Biochemist: The target is a SCAN box domain-containing protein from the catfish genus Silurus, with this sequence: MEPTYLVMFYKQNLPLFSVTQREKRRRTLLALTRAEAEEQRIISDLHHQMFLSLNLSDAGDPFTFAKLLQNASEGWLLPREFESWLLPQKCEARRFIEPIIMELFLARLPEQTAGWTRHHQPATLIEAAHLASKHLTCHNVSFLI

The starting design is a 63-residue minibinder: SDEEFNRTLNELNDLIDQMGDTEAARILQEFARQAVEDQAGGHTDEGIELLRAAIRVARRALQ

In silico complex, binder last:
């Protein structure tokens, strides 16, 4: 499947692929059957594939890009060791996962926009998306849909 | 390129070694492992991106 079609399918069906706080806790605390474990592995691989292929152009705008990237990273990592660490030692894992997601968001922006956004030291991915959107608009770069 | 990937991986591994036997080092090792899988799957540029993101986070942690 070409990356563009995969991104569009993922974006159009984001509620189906969304990982809620309640779902995260349920998955971590419940024993899974072998069939459910296989399904979770397939879903995690889909999120990983999306994580690898996401870009600003296919997402359409920085806010959608940030949202899709965050959801893909969480869906990829939720059934893995990082999410189990979140429950017992969550501060440590979160301290490194969230900044890595931020750096990947920045790495996939146009170079000047990434530099501008990083310079303002956003505390959150949403703030970074706001800064990126502002810079793109001020430099006459249109969103691609 | 494979050469750039290897240099970037070596840099991250050096930072992980400096972090010692910590939870942070284990988390970054998992990202290094994933980057190697990305390269093996033909996604070398994405693997390098992941390694560079991890390096930036590791450097901040070592300050």
């Amino acid at each position: 499947m070409e990356p563009t079609y995969l991104v569009m399918f993922y974006k159009q069906n984001l509620p189906l692929f969304s990982v809620t706080q309640r779902e995260k806790r349920r998955r971590t605390l419940l024993a899974l059957t072998r069939a459910e474990a296989e399904e979770q592995r397939i879903i995690s691989d889909l999120h990983h594939q999306m994580f690898l292929s996401l870009n600003l152009s296919d997402a359409g705008d920085p806010f959608t890009f940030a949202k899709l990237l965050q959801n893909a990273s969480e869906g990829w990592l939720l059934p893995r060791e990082f999410e189990s660490w979140l429950l017992p030692q969550k501060c440590e894992a979160r301290r490194f996962i969230e900044p890595i997601i931020m750096e990947l968001f920045l790495a996939r922006l146009p170079e000047q926009t990434a530099g501008w956004t990083r310079h303002h030291q956003p505390a959150t991915l949403i703030e970074a998306a706001h800064l990126a959107s502002k810079h793109l608009t001020c430099h006459n770069v249109s969103f691609l849909i | 390129s494979d050469e750039e990937f290897n240099r970037t991986l070596n840099e991250l591994n050096d930072l992980i070694d400096q972090m010692g036997d910590t939870e942070a080092a284990r988390i970054l090792q998992e990202f290094a492992r994933q980057a190697v899988e990305d390269q093996a799957g033909g996604h070398t540029d994405e693997g390098i991106e992941l390694l560079r993101a991890a390096i930036r986070v590791a450097r901040r942690a070592l300050q």

What site does it cover?

Structural biologist: A helical surface where the target's hydrophobic Trp76, Leu77, Phe96, Ile100 and Leu104 are bordered by polar residues such as His48, Glu103 and Arg108. The binder faces it with its second and third helices. All structures and binding outcomes here are computed estimates that only experiments could confirm.

Biochemist: What does V57H do in the first round?

Structural biologist: It makes the design less likely to bind, by the model. Val57, on binder helix 3, rests against the target's Pro99 and Ile100. The histidine variant cannot be placed reliably, but a larger, polar ring probably suits that nonpolar spot poorly.

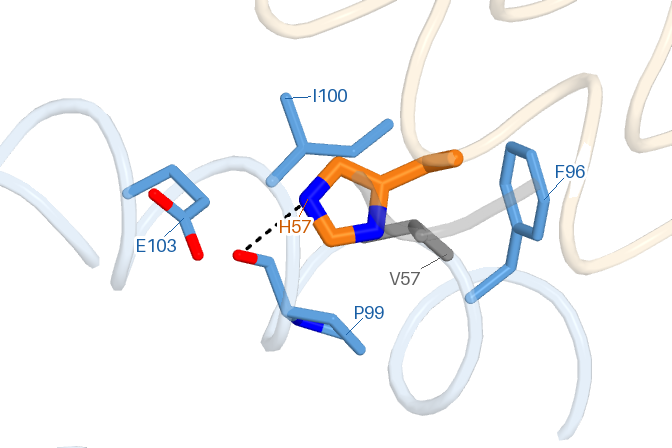
V57H, with the old side chain gray, the new one orange, and target residues Phe96, Pro99, Ile100 and Glu103 blue. Dashes in these pictures mark polar contacts in a single prediction; a bond that most other predictions lack is treated as absent in the text.

Biochemist: And Q34K, on helix 2?

Structural biologist: Binding becomes far more likely in the prediction, and this is now the working design. The binder's Gln34 touched only Trp76 of the target. Lys34 lies against both Trp76 and Leu77 and hydrogen-bonds to the Trp76 backbone, plausibly because its long carbon chain covers hydrophobic surface while delivering an amine. The binder's Asp38 also gains contact with Trp76, and its Leu50 with Leu77.

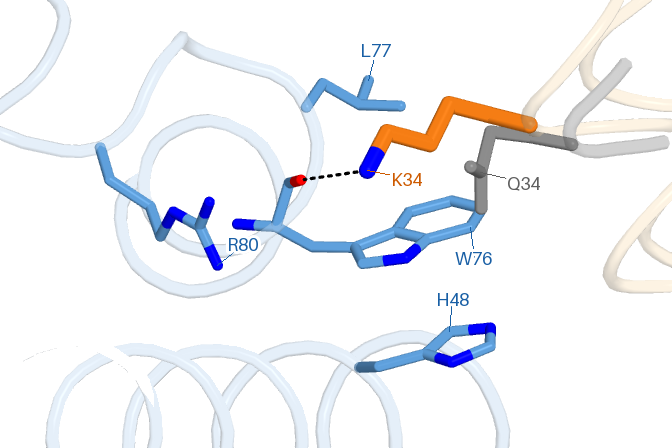
Q34K beside target residues His48, Trp76, Leu77 and Arg80.

Biochemist: What about F31W, one turn earlier?

Structural biologist: The model finds it far less likely to bind. The binder's Phe31 nestles among the target's Leu77, Ile97 and Ile100. No dependable pose emerges with tryptophan, whose double ring may be too large for that space, so phenylalanine stays.

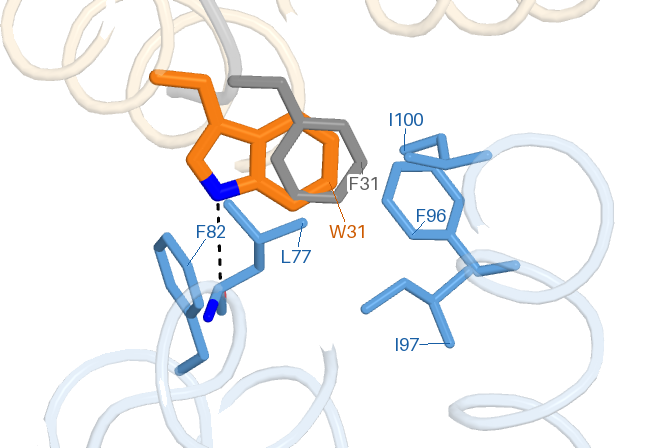
F31W among target residues Leu77, Phe82, Phe96, Ile97 and Ile100.

Biochemist: How does E46D/E49R/R56K fare?

Structural biologist: It is predicted to be far less likely to bind. On binder helix 3, Glu46 touches the target's Leu52, while Glu49 and Arg56 form salt bridges with the target's Arg108 and Glu103, respectively. The variant's placement is uncertain. Putting a positive charge opposite Arg108 is a reasonable suspect, though this round cannot separate the swaps.

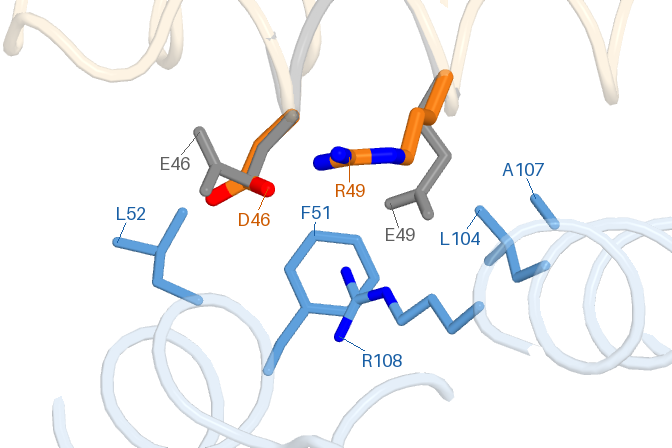
E49R and E46D laid onto the earlier design's pose, near target residues Leu52, Leu104 and Arg108.

Biochemist: What happens with A54L on the same helix?

Structural biologist: That design is more likely to bind, by the model, and becomes the working design. The binder's Ala54 hardly reached the target's Ile100, whereas leucine sits against it, presumably filling spare hydrophobic space. Nearby, binder Leu50 trades target Leu77 for Leu104, and binder Arg56 meets target Arg118.

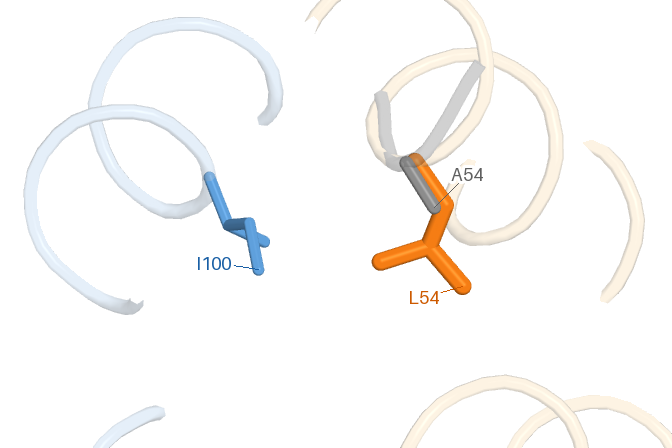
A54L next to target residue Ile100.

Biochemist: And D38Y, back on helix 2?

Structural biologist: The computed chance of binding falls sharply. The binder's Asp38 hydrogen-bonds to the target's His48 and leans on its Trp76. Tyrosine gives no trustworthy pose, so I can only infer that its bulky ring disrupts a compact polar contact.

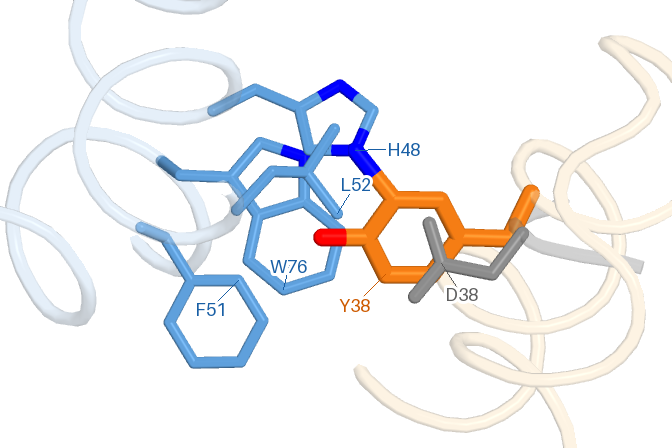
D38Y with target residues His48, Phe51, Leu52 and Trp76.

Biochemist: What does K34I do?

Structural biologist: It leaves the design far less likely to bind in the model, so Lys34 stays. Isoleucine keeps contact with the target's Trp76 but misses Leu77. The binder shifts, its Asp38 and Leu50 losing Trp76 and its Glu23 losing the target's Glu92. Since glutamine also missed Leu77, lysine's reach, and perhaps its charge, seems to matter.

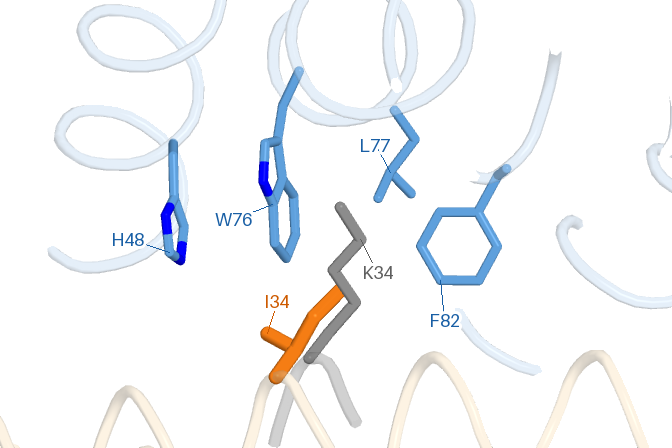
K34I near target residues His48, Trp76, Leu77 and Phe82.

Biochemist: How about E49M?

Structural biologist: Far less likely to bind, according to the model. The binder's Glu49 lies along the target's Leu104, Ala107 and Arg108, pairing with the arginine's charge. Methionine still touches Ala107 and Arg108 but loses Leu104 and the salt bridge, which suggests that similar length is not enough.

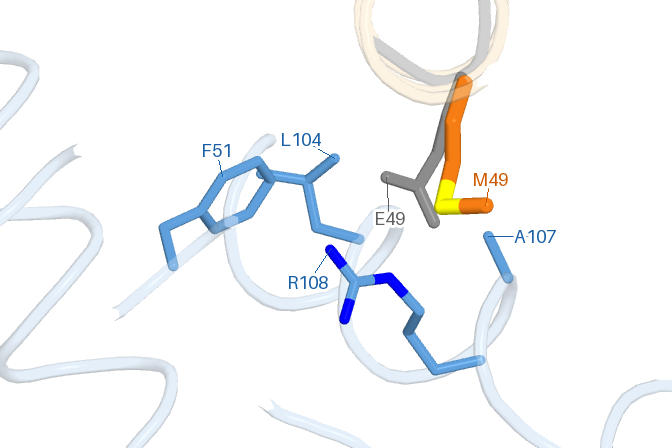
E49M beside target residues Phe51, Leu104, Ala107 and Arg108.

Biochemist: And E49V?

Structural biologist: Here too, predicted binding is far less likely. The short, branched valine only grazes the target's Leu104 and Ala107, and binder Ile27 loses target Glu92. Neither neutral replacement can form the Arg108 salt bridge, which points to the value of the negative charge. Glu49 stays.

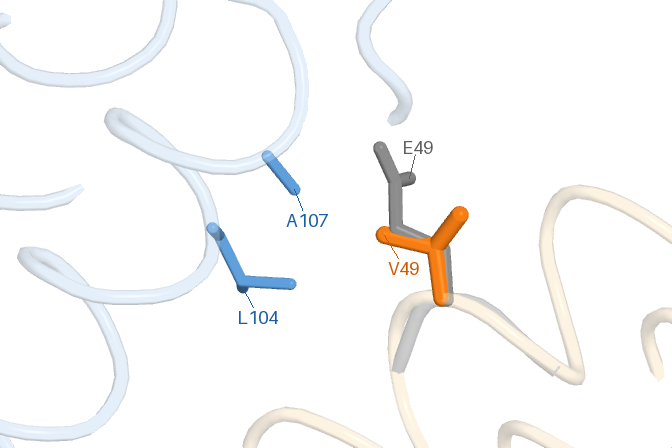
E49V, with the old binder laid onto the new pose, near target residues Leu104 and Ala107.

Biochemist: What comes of R59K?

Structural biologist: The model rates it about as likely to bind, and it is not carried forward. Neither side chain at this helix 3 position holds a steady contact with the target. Elsewhere, binder Arg56 loses its packing against target Arg118, and binder Lys34 shows its hydrogen bond to the target's Trp76 backbone, which comes and goes between predictions.

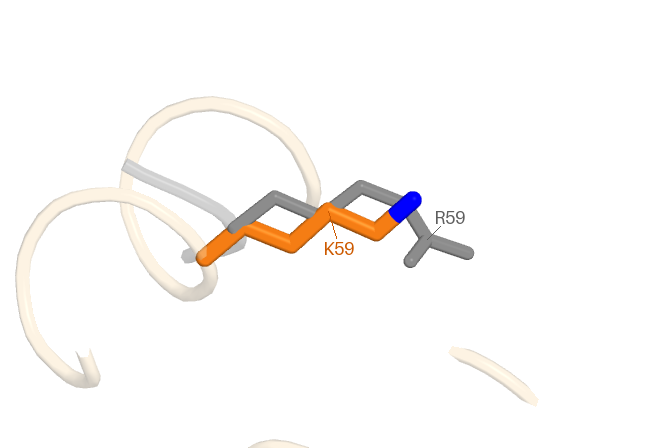
R59K, with no target residue close enough to draw.

Biochemist: And R56K by itself?

Structural biologist: The predicted likelihood of binding hardly moves, so Arg56 stays. Lysine preserves the salt bridge to the target's Glu103 and remains near the like charge of its Arg118, while some packing contacts rearrange. Either positive side chain seems to serve, which casts suspicion on the other two swaps in E46D/E49R/R56K.

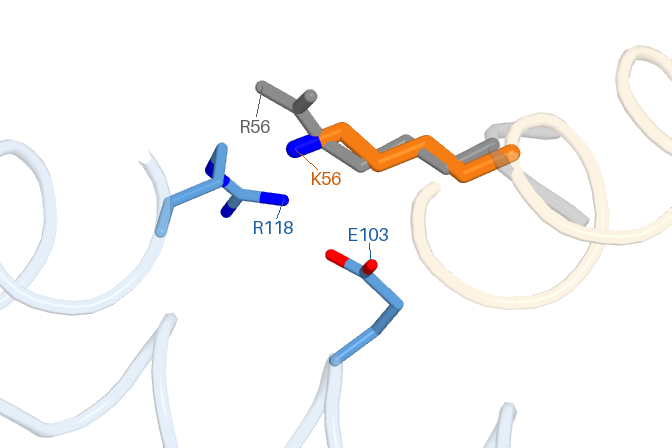
R56K with target residues Glu103 and Arg118.

Biochemist: What about A24D/L28F/G41Q, all on helix 2?

Structural biologist: Together they make binding more likely, by the model, and all three enter the working design. The binder's Asp24 keeps alanine's contact with target Phe96 and adds a salt bridge to target Arg95. Its Phe28 also settles against Phe96, where leucine had merely brushed the target's Ile100. Its Gln41 just reaches target His48, whereas glycine had no steady contact. Charge pairing and aromatic packing could both help, but no single swap can take the credit.

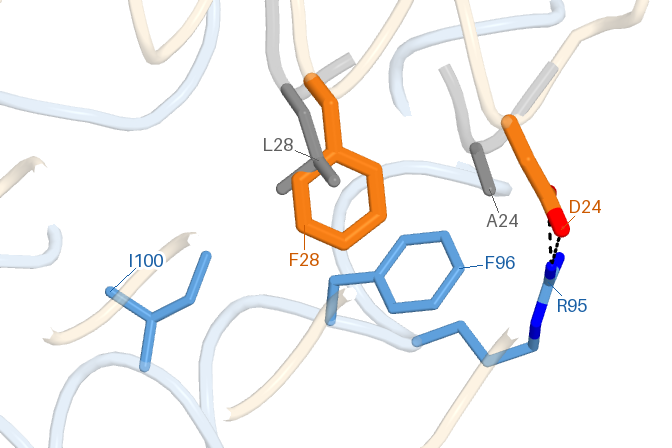
A24D and L28F beside target residues Arg95, Phe96 and Ile100.

Biochemist: How does I27L compare with that?

Structural biologist: It is about equally likely to bind in the prediction, and Ile27 remains. From binder helix 2, both isomers touch the target's Glu92, Ala93 and Phe96. Leucine also reaches its Phe82, with no evident benefit.

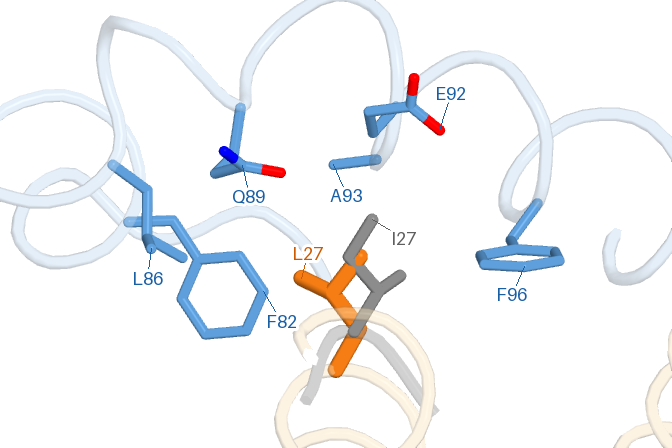
I27L among target residues Phe82, Glu92, Ala93 and Phe96.

Biochemist: And next door, R26Q?

Structural biologist: The model sees no real change in the chance of binding, so the working design stands. The binder's Arg26 has no lasting target contact, and glutamine only skims the target's Gln89. Binder Glu23 comes near the like charge of target Glu92, apparently at little cost.

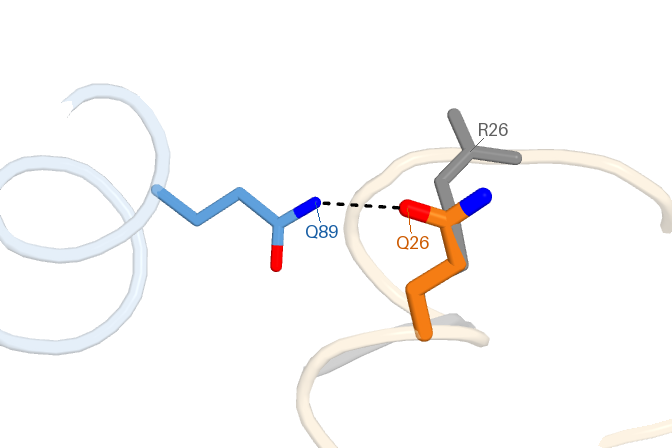
R26Q near target residue Gln89.

Biochemist: What does D24Q show?

Structural biologist: Binding is computed to be about as likely as before, and Asp24 is kept. Glutamine retains contact with the target's Phe96 but gives up the salt bridge to its Arg95. That bridge therefore looks dispensable, and the earlier gain may owe more to the binder's Phe28 or Gln41, though neither is tested alone.

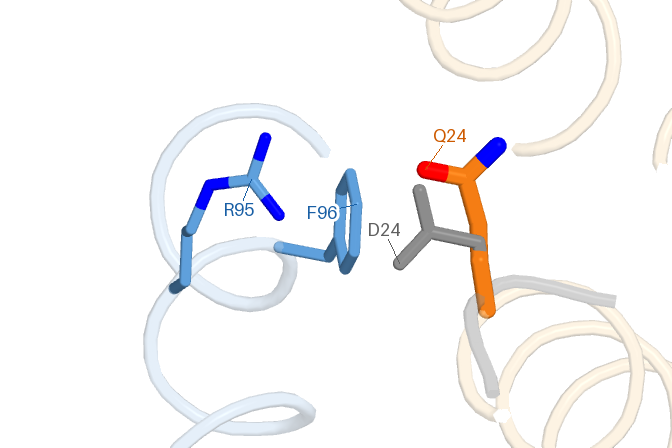
D24Q with target residues Arg95 and Phe96.

Biochemist: And R26A/D38F/E46D?

Structural biologist: By the model, that variant is far less likely to bind, and its pose shifts. Binder position 26 still has no steady contact. Its Phe38 touches the target's His48 and Trp76 but loses aspartate's hydrogen bond, while its Asp46 keeps target Leu52 and gains a salt bridge to target Arg108. The ring at 38 echoes D38Y and may be responsible, but E46D is never tested alone and cannot be cleared.

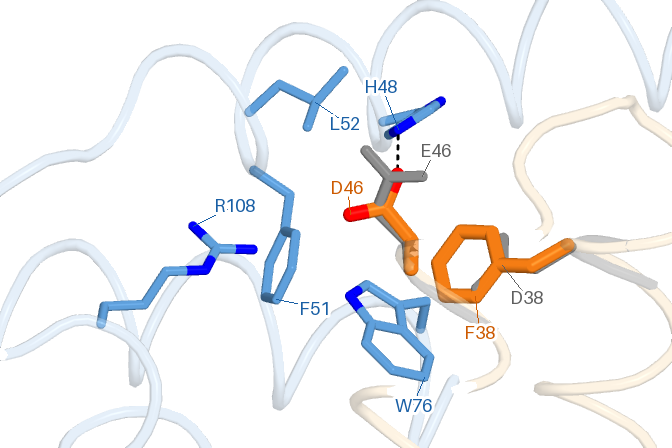
D38F and E46D, with the old binder laid onto the new pose, near target residues His48, Leu52, Trp76 and Arg108.

Biochemist: Which design ranks highest overall?

Structural biologist: The one carrying A24D/L28F/Q34K/G41Q/A54L, which the model finds far more likely to bind than the start, with a confidently predicted interface: SDEEFNRTLNELNDLIDQMGDTEDARIFQEFARKAVEDQAQGHTDEGIELLRALIRVARRALQ

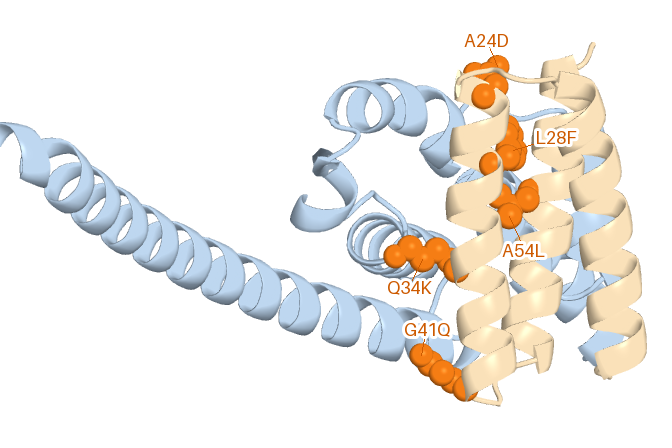
The final complex, with the target pale blue, the binder pale orange and side chains that differ from the start as orange spheres.

Biochemist: So what does this target want from a binder?

Structural biologist: The predictions favor a closely fitted hydrophobic center: the binder's Phe31, Leu54 and Val57 around the target's Ile100, and its Phe28 with isoleucine or leucine at 27 against the target's Phe96. Around that center they favor lysine at 34 reaching target Trp76 and Leu77, aspartate at 38 for target His48, and glutamate at 49 for target Arg108. Arginine or lysine at 56 can pair with target Glu103, and binder positions 24, 26 and 59 tolerate the single swaps tried. On the binder, the predictions argue against tryptophan at 31, histidine at 57, isoleucine or glutamine at 34, aromatic rings at 38, and losing the negative charge at 49.